Student: The target is a bacterial HEPN domain-containing protein, with this sequence: MTSAYDRWSEQAHYDLKTAQAMMESGRYLYVLFCCQQSVEKMLKALIAQRTQEFPPRLHNLIRLADAAGIKLEEDMADFLRELSAYYIQTRYPEEIADLSSQVKDRAAQEILTKTEGVILWLSSMK

The starting nanobody, numbered sequentially along the chain, is: QVQLVESGGGLVQPGRSLRLSCAASGYTFSNKYLAWYRQAPGKQRELVASISGDGKANYADSVKGRFTISRDNGKNTVYLQMNSLKPEDTAVYYCNVVFKNYWGQGTQVTVSS

Predicted starting complex, target first:
């Protein structure tokens, strides 16, 4: 029987692989979205494991880290705030146009690299 | 101006060890999240190991038990001890300040008989 942690973690890694595929395809807005989703689901995996409760229906990564009982270093917290903002920005057409003009190959790659580091860190906290 | 300089790479036979170093100038490593990445020819760069500001180390599954990341804040240097090297460890190794996205130029590690 697959644990709640395993189900959330598998989906988180699926989203990370999707972000990598979107990076290769030049779909940089989807890189941002999938990176945020990957971290969100990894945090939800930890919440389910640590609290034995269904994770909150939230997209704010700082609030999810708090719910998981995870202390964030300042630089990681800054990054999670940035990712949380990208989730919001990618939901509204007028925000998408602005974000698309600012997020290119290099910026998307940097976000993907940081996300890979976050996922590795969160996975080690199982 | 921030510079990260990797060293310690080379050609070694399978089963041998290497110790990589990465020294920073213009940036202080203390309390920073540091990582080693590697990139083999024709492959994407992959995370190998990371170390948090408080000293917690994390490793990719492919290197667990063989590689050890450490830091010496007095020398402003991060290390990667690589034991039991395999041909699949052949790559250019980069050190990185994760959340500042600072990268070195890389050091080549080649493992072949």
């Amino acid at each position: 029987m697959t644990s709640a942690y395993d189900r959330w973690s598998e989906q988180a890694h699926y989203d990370l692989k999707t972000a990598q595929a979107m990076m290769e395809s030049g779909r940089y807005l989807y890189v941002l979205f999938c990176c945020q989703q990957s971290v969100e689901k990894m945090l939800k995996a930890l919440i389910a494991q640590r609290t034995q409760e269904f994770p909150p229906r939230l997209h704010n990564l700082i609030r999810l880290a708090d719910a998981a009982g995870i202390k964030l270093e300042e630089d990681m917290a800054d990054f999670l705030r940035e990712l949380s903002a990208y989730y919001i920005q990618t939901r509204y057409p007028e925000e998408i146009a602005d974000l698309s003009s600012q997020v290119k190959d290099r910026a998307a790659q940097e976000i993907l690299t940081k996300t890979e580091g976050v996922i590795l860190w969160l996975s080690s906290m199982k | 101006q921030v510079q990260l300089v990797e060293s310690g790479g080379g050609l070694v036979q399978p089963g041998r060890s290497l110790r990589l170093s990465c020294a920073a100038s213009g940036y202080t490593f203390s309390n920073k999240y540091l990582a080693w990445y590697r990139q083999a020819p024709g492959k994407q760069r992959e995370l190998v190991a990371s170390i948090s500001g408080d000293g917690k180390a994390n490793y990719a599954d492919s290197v667990k038990g063989r590689f050890t990341i450490s830091r010496d804040n007095g020398k402003n240097t991060v290390y990667l001890q690589m034991n039991s090297l395999k041909p699949e460890d052949t790559a250019v190794y980069y050190c990185n300040v994760v959340f500042k996205n600072y990268w070195g130029q890389g050091t080549q590690v080649t493992v072949s008989s």

Tutor: Every structure and outcome here is a computed prediction, and none rests on measurement.

Student: How does the first replacement, N58D in the binder's CDR2, affect the bound state?

Tutor: The bound state is predicted to be destabilised. N58 rests against L120 on a target helix, whereas with D58 the binder has no reliable placement. A charged carboxylate is probably a poor neighbour for leucine, since burying it means stripping away its water. The starting design remains the current lead.

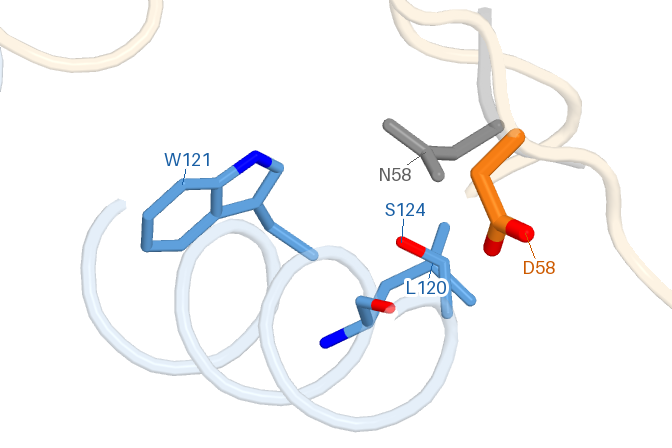
N58D near the target's L120, W121 and S124, with the old side chain in gray, the new one in orange and target residues in blue. The close-ups each come from a single predicted structure, whose polar contacts are dashed; the text counts only contacts that most of the models share.

Student: Is F99R, in CDR3, an improvement over the current lead?

Tutor: No, it is a predicted step backward. The binder's F99 lies against the target's M76, K114 and V118, and the arginine variant cannot be placed with confidence. Methionine, valine and the carbon stem of lysine suit an aromatic ring. Arginine likely gives up that fit while bringing a positive charge near the lysine.

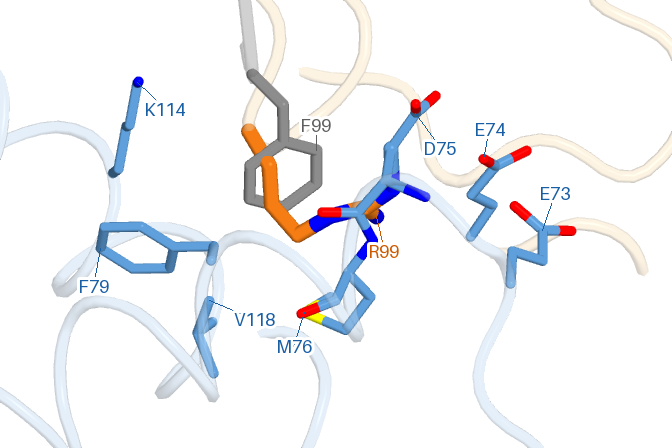
F99R among target residues including M76, F79, K114 and V118.

Student: Is G53D, in CDR2, a gain or a loss for binding?

Tutor: Seemingly a loss, by the prediction. G53 has no consistent contact with the target, and the variant's binding position is uncertain, so contacts cannot explain the result. Repulsion from the target's nearby E73 is one possibility, and the binder's loop may also need glycine's flexibility.

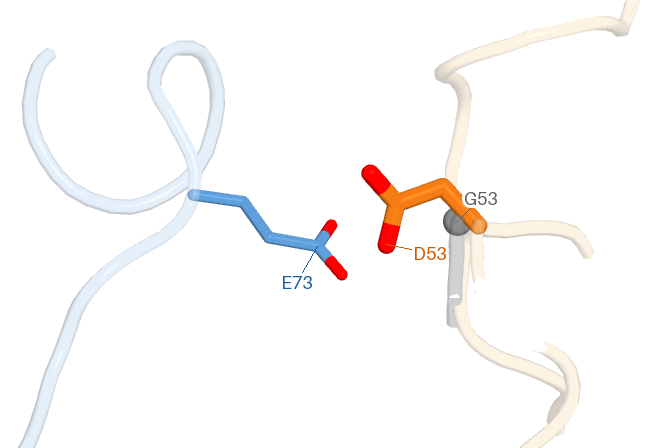
G53D beside the target's E73, with the variant laid onto the earlier design's pose.

Student: Is Y33F, in CDR1, going to bind worse or better?

Tutor: Better, the prediction says. Y33 leans on the target's W121, and F33 keeps that contact while also reaching the target's M76 and G117. The two side chains differ only by a hydroxyl, so removing it plausibly lets the ring settle further into this nonpolar patch. The Y33F variant becomes the current lead.

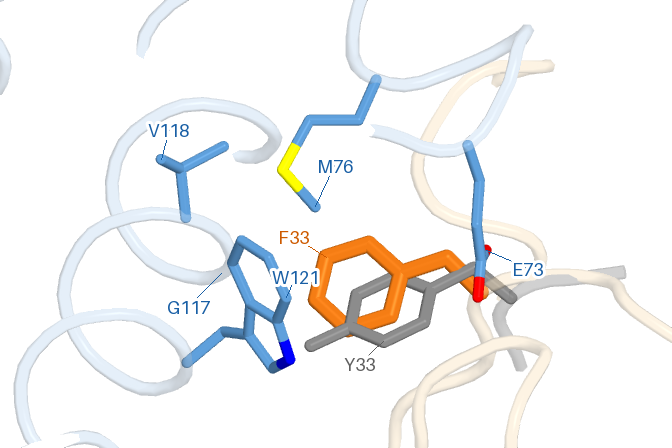
Y33F with target residues including M76, G117 and W121.

Student: Where does N101R, in CDR3, stand relative to the current lead?

Tutor: Behind it in predicted binding. The binder's N101 sits against the target's E110 and forms a hydrogen bond with it. Arginine might seem a natural partner for glutamate, yet no dependable arrangement of the complex emerges. Perhaps the short amide fits a spacing that the much longer arginine cannot.

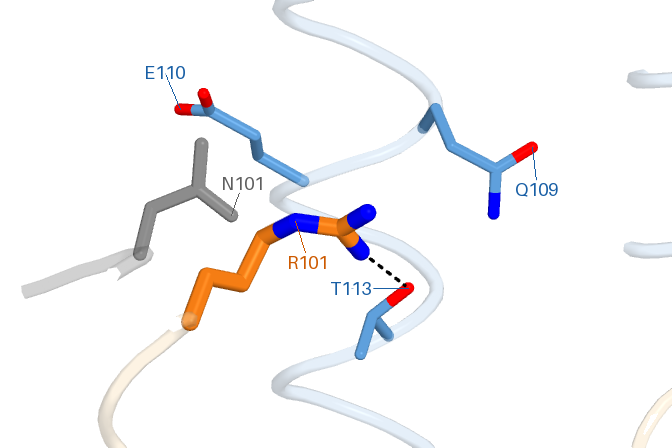
N101R beside the target's Q109, E110 and T113.

Student: What does N58A do to the bound state?

Tutor: It stabilises it greatly in the prediction. In the current lead, N58 touches the target's L120 and S124 and hydrogen-bonds to the serine. A58 keeps only the leucine contact, so a shorter contact list can still mean a better design. Taken with the aspartate result, this suggests that the spot prefers a small nonpolar group to a polar one, whose hydrogen bond may not repay the cost of shedding water. N58A joins Y33F in the current lead.

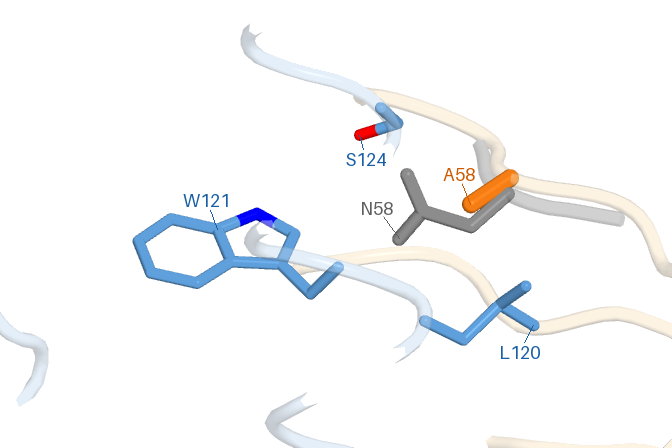
N58A next to the target's L120, W121 and S124.

Student: Does N31R, in CDR1, improve on the current lead?

Tutor: No, it is predicted to be on par. Both asparagine and arginine only graze E73, in a loop of the target. The added positive charge forms no salt bridge there, and the replacement is not kept.

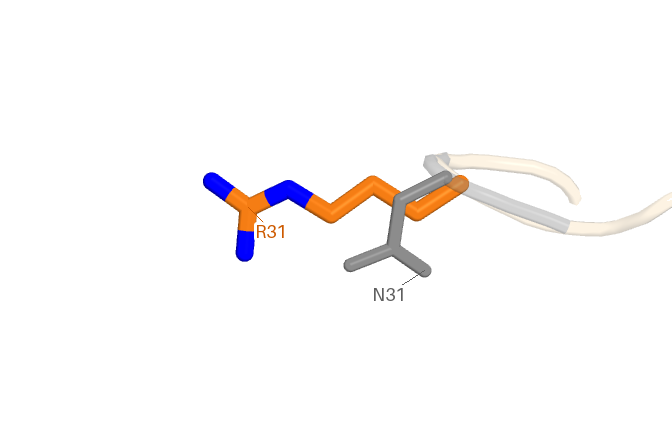
N31R, with no target residue close enough to be drawn.

Student: Would you call N31G a gain or a loss?

Tutor: Neither, as the computed effect is a wash. G31 has the same glancing contact with the target's E73 as N31. Removing the side chain costs nothing evident, which suggests that it contributes little, and the current lead stays.

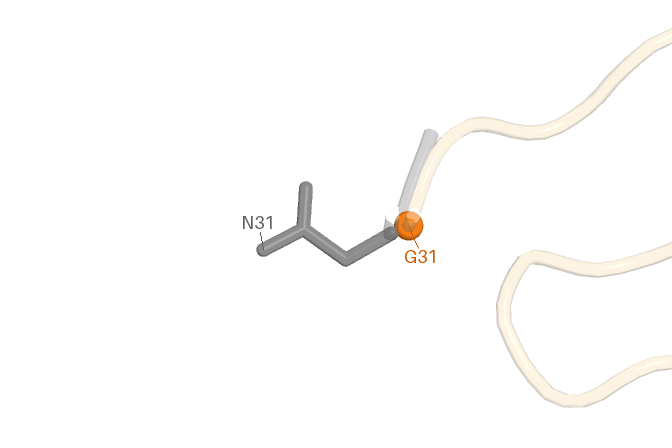
N31G, with no target residue near enough to appear.

Student: On the current lead, which carries Y33F and N58A, will G53D bind worse or better?

Tutor: Worse, according to the prediction. In this lead, the backbone of G53 hydrogen-bonds to the target's E73. D53 presses against that glutamate without the bond, bringing like charges together. The binder's K56 gains a hydrogen bond to the backbone of the target's S124, but apparently that does not compensate. Aspartate has now fallen short here in both backgrounds, consistent with repulsion or a need for glycine's flexibility.

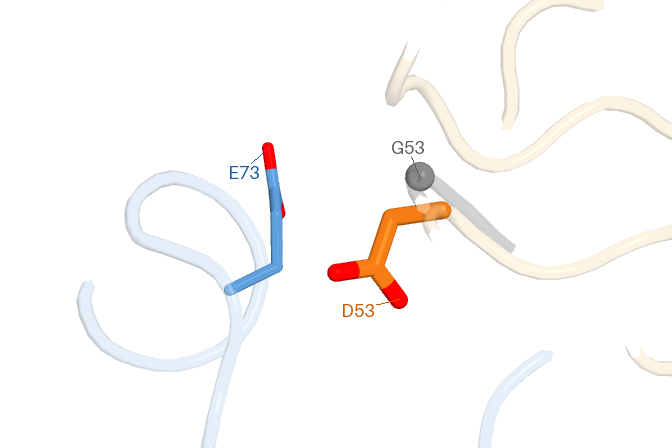
G53D alongside the target's E73.

Student: How does K56H, in CDR2, compare with the current lead?

Tutor: It comes out ahead in predicted binding. K56 has no lasting hold on the target, while H56 lies against the target's W121 and hydrogen-bonds to its S124. Histidine's flat ring carries polar nitrogens, so it can serve both neighbours, which probably explains the gain over a flexible lysine. K56H is carried forward with Y33F and N58A.

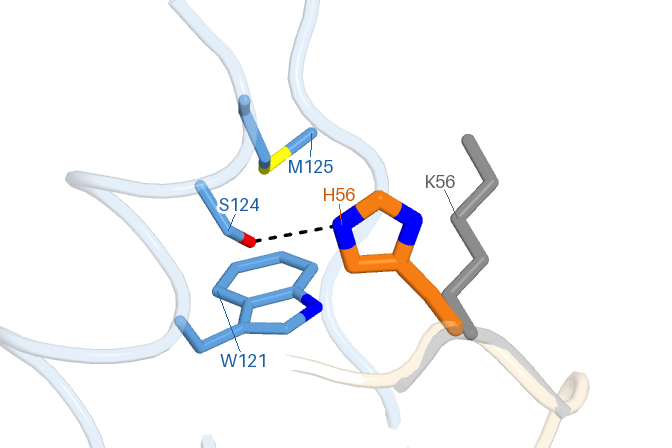
K56H with the target's W121, S124 and M125.

Student: What is the impact of G55D, also in CDR2, on the bound state?

Tutor: The modelled bound state is essentially unaltered. Neither glycine nor aspartate engages the target consistently from this position. The charge presumably stays in water, where it is harmless but adds nothing, so the current lead keeps G55.

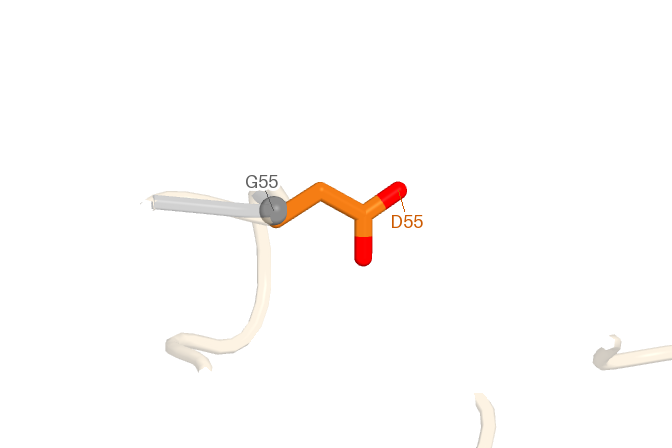
G55D, with no target residue within drawing range.

Student: Is Y27R, in CDR1, an improvement?

Tutor: No, the prediction puts it on par. Y27 just brushes the target's D75, and R27 makes no regular contact. Elsewhere, the backbone of the binder's D54 gains a hydrogen bond to the target's E73, and the binder's K100 gains a salt bridge with the target's D75. These additions at the acidic edge bring no net benefit, and the replacement is left behind.

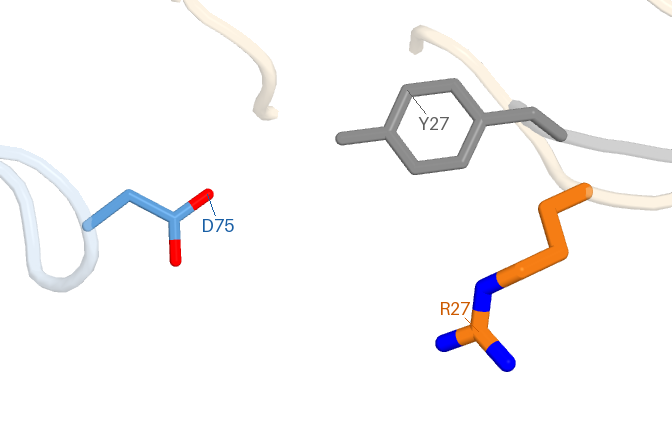
Y27R near the target's D75.

Student: Does S52T, in CDR2, count as a gain or a loss?

Tutor: Seemingly neither, going by the prediction. S52 skims the target's E73 and W121, while T52 sits more firmly against the tryptophan alone. Threonine's extra methyl group suits that ring, but the added contact may be too small to matter. The current lead is unchanged.

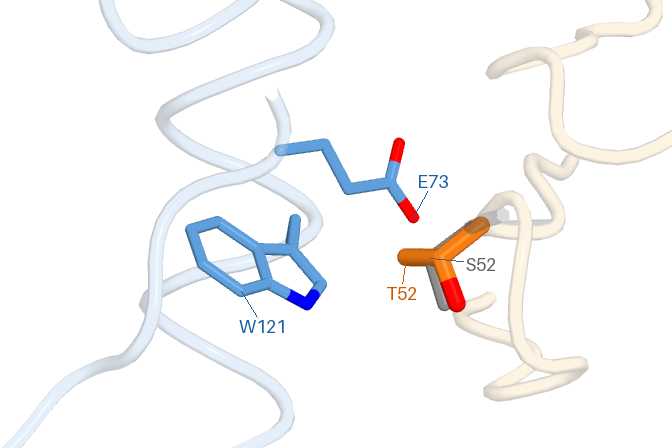
S52T beside the target's E73 and W121.

Student: Is F99Y going to bind worse or better?

Tutor: Far worse, as modelled. In the current lead, F99 nestles among the target's D75, M76, F79, K114 and V118. Y99 keeps D75 and M76 and now touches and hydrogen-bonds to the target's E73, but it loses F79, K114 and V118.

The effects spread across the interface. The binder's L47 picks up the target's G117, and its S52 settles on the target's W121. However, the binder's Y37, Q44 and G53 lose their hydrogen bonds to the target's T113 backbone, E24 and E73, respectively. I infer that the hydroxyl is unwelcome in the largely nonpolar pocket, so the ring moves out and the binder shifts with it. As with arginine, adding polarity here appears costly, and F99 stays.

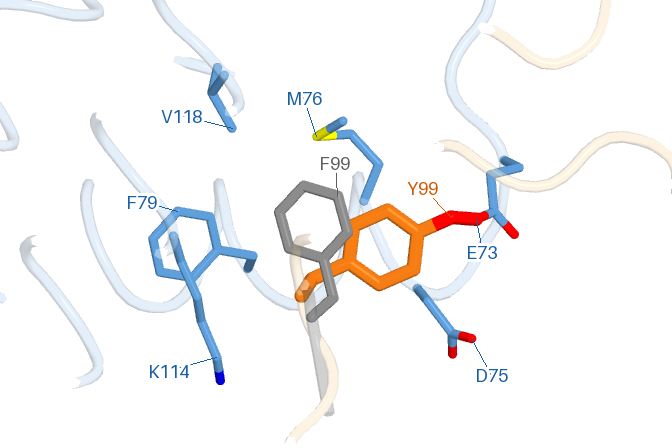
F99Y among the target's E73, D75, M76, F79, K114 and V118.

Student: Where does N31D stand against the current lead?

Tutor: Level with it in predicted binding. D31, like N31, makes only marginal contact with the target's E73, so the current lead stands. Arginine, glycine and aspartate all leave the outcome about the same, which suggests that this position is too peripheral for size or charge to matter.

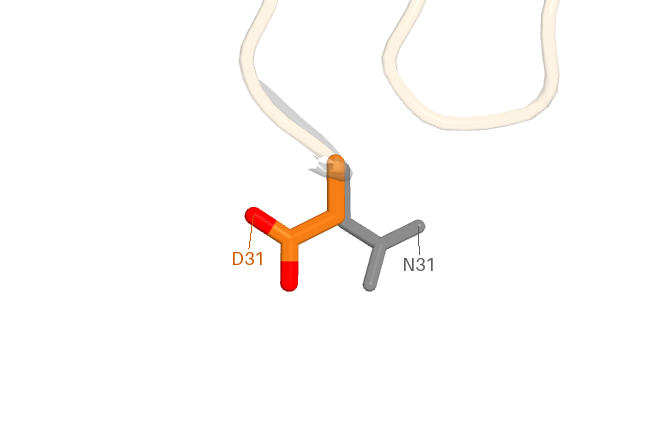
N31D, with no target residue close enough to be shown.

Student: How does F33L affect the bound state?

Tutor: It is expected to destabilise it. In the current lead, F33 spans the target's M76 and W121, but L33 reaches only the tryptophan. The binder's G53 also loses its backbone hydrogen bond to the target's E73, although the binder's K100 gains a salt bridge with the target's D75. Being nonpolar seems insufficient here: leucine probably lacks the ring's reach, while tyrosine has the ring but adds an unhelpful hydroxyl. F33 is retained.

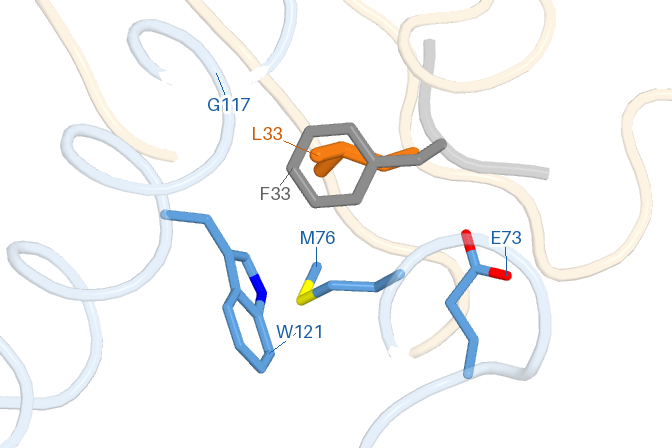
F33L with the target's E73, M76, G117 and W121.

Student: Which design is best overall?

Tutor: The one carrying Y33F, K56H and N58A. It is predicted to bind far better than the start, with a confidently modelled interface. Its sequence is: QVQLVESGGGLVQPGRSLRLSCAASGYTFSNKFLAWYRQAPGKQRELVASISGDGHAAYADSVKGRFTISRDNGKNTVYLQMNSLKPEDTAVYYCNVVFKNYWGQGTQVTVSS

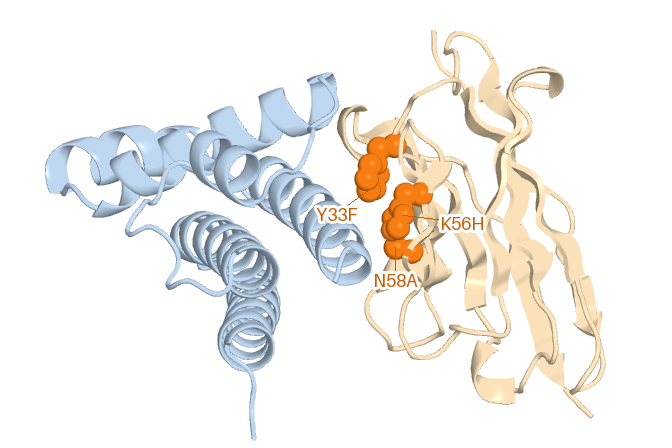
The whole final complex, with the target in pale blue, the binder in pale orange and the side chains that differ from the start as orange spheres.

Student: What does this target want from a binder?

Tutor: The predictions favor nonpolar side chains of the right shape on its helical face. That means phenylalanine at binder position 99, against the target's M76, F79, K114 and V118, and phenylalanine at 33, across the target's M76 and W121. They also favor a small alanine at 58 against the target's L120.

Around that core, they favor histidine at binder position 56 for the target's W121 and S124, glycine at 53 for a backbone bond to the target's E73, and asparagine at 101 for the target's E110. The binder's framework adds contacts through Y37 and W103 at the target's T113, Q44 at its E24, and L47 at its E116 and L120, though these positions are never varied.

The predictions argue against a hydroxyl on either phenylalanine, leucine at 33, arginine at 99 or 101, and aspartate at 53 or 58. The replacements tried at binder positions 27, 31, 52 and 55 make little difference, and an extra hydrogen bond or salt bridge is not by itself a sign of better predicted binding.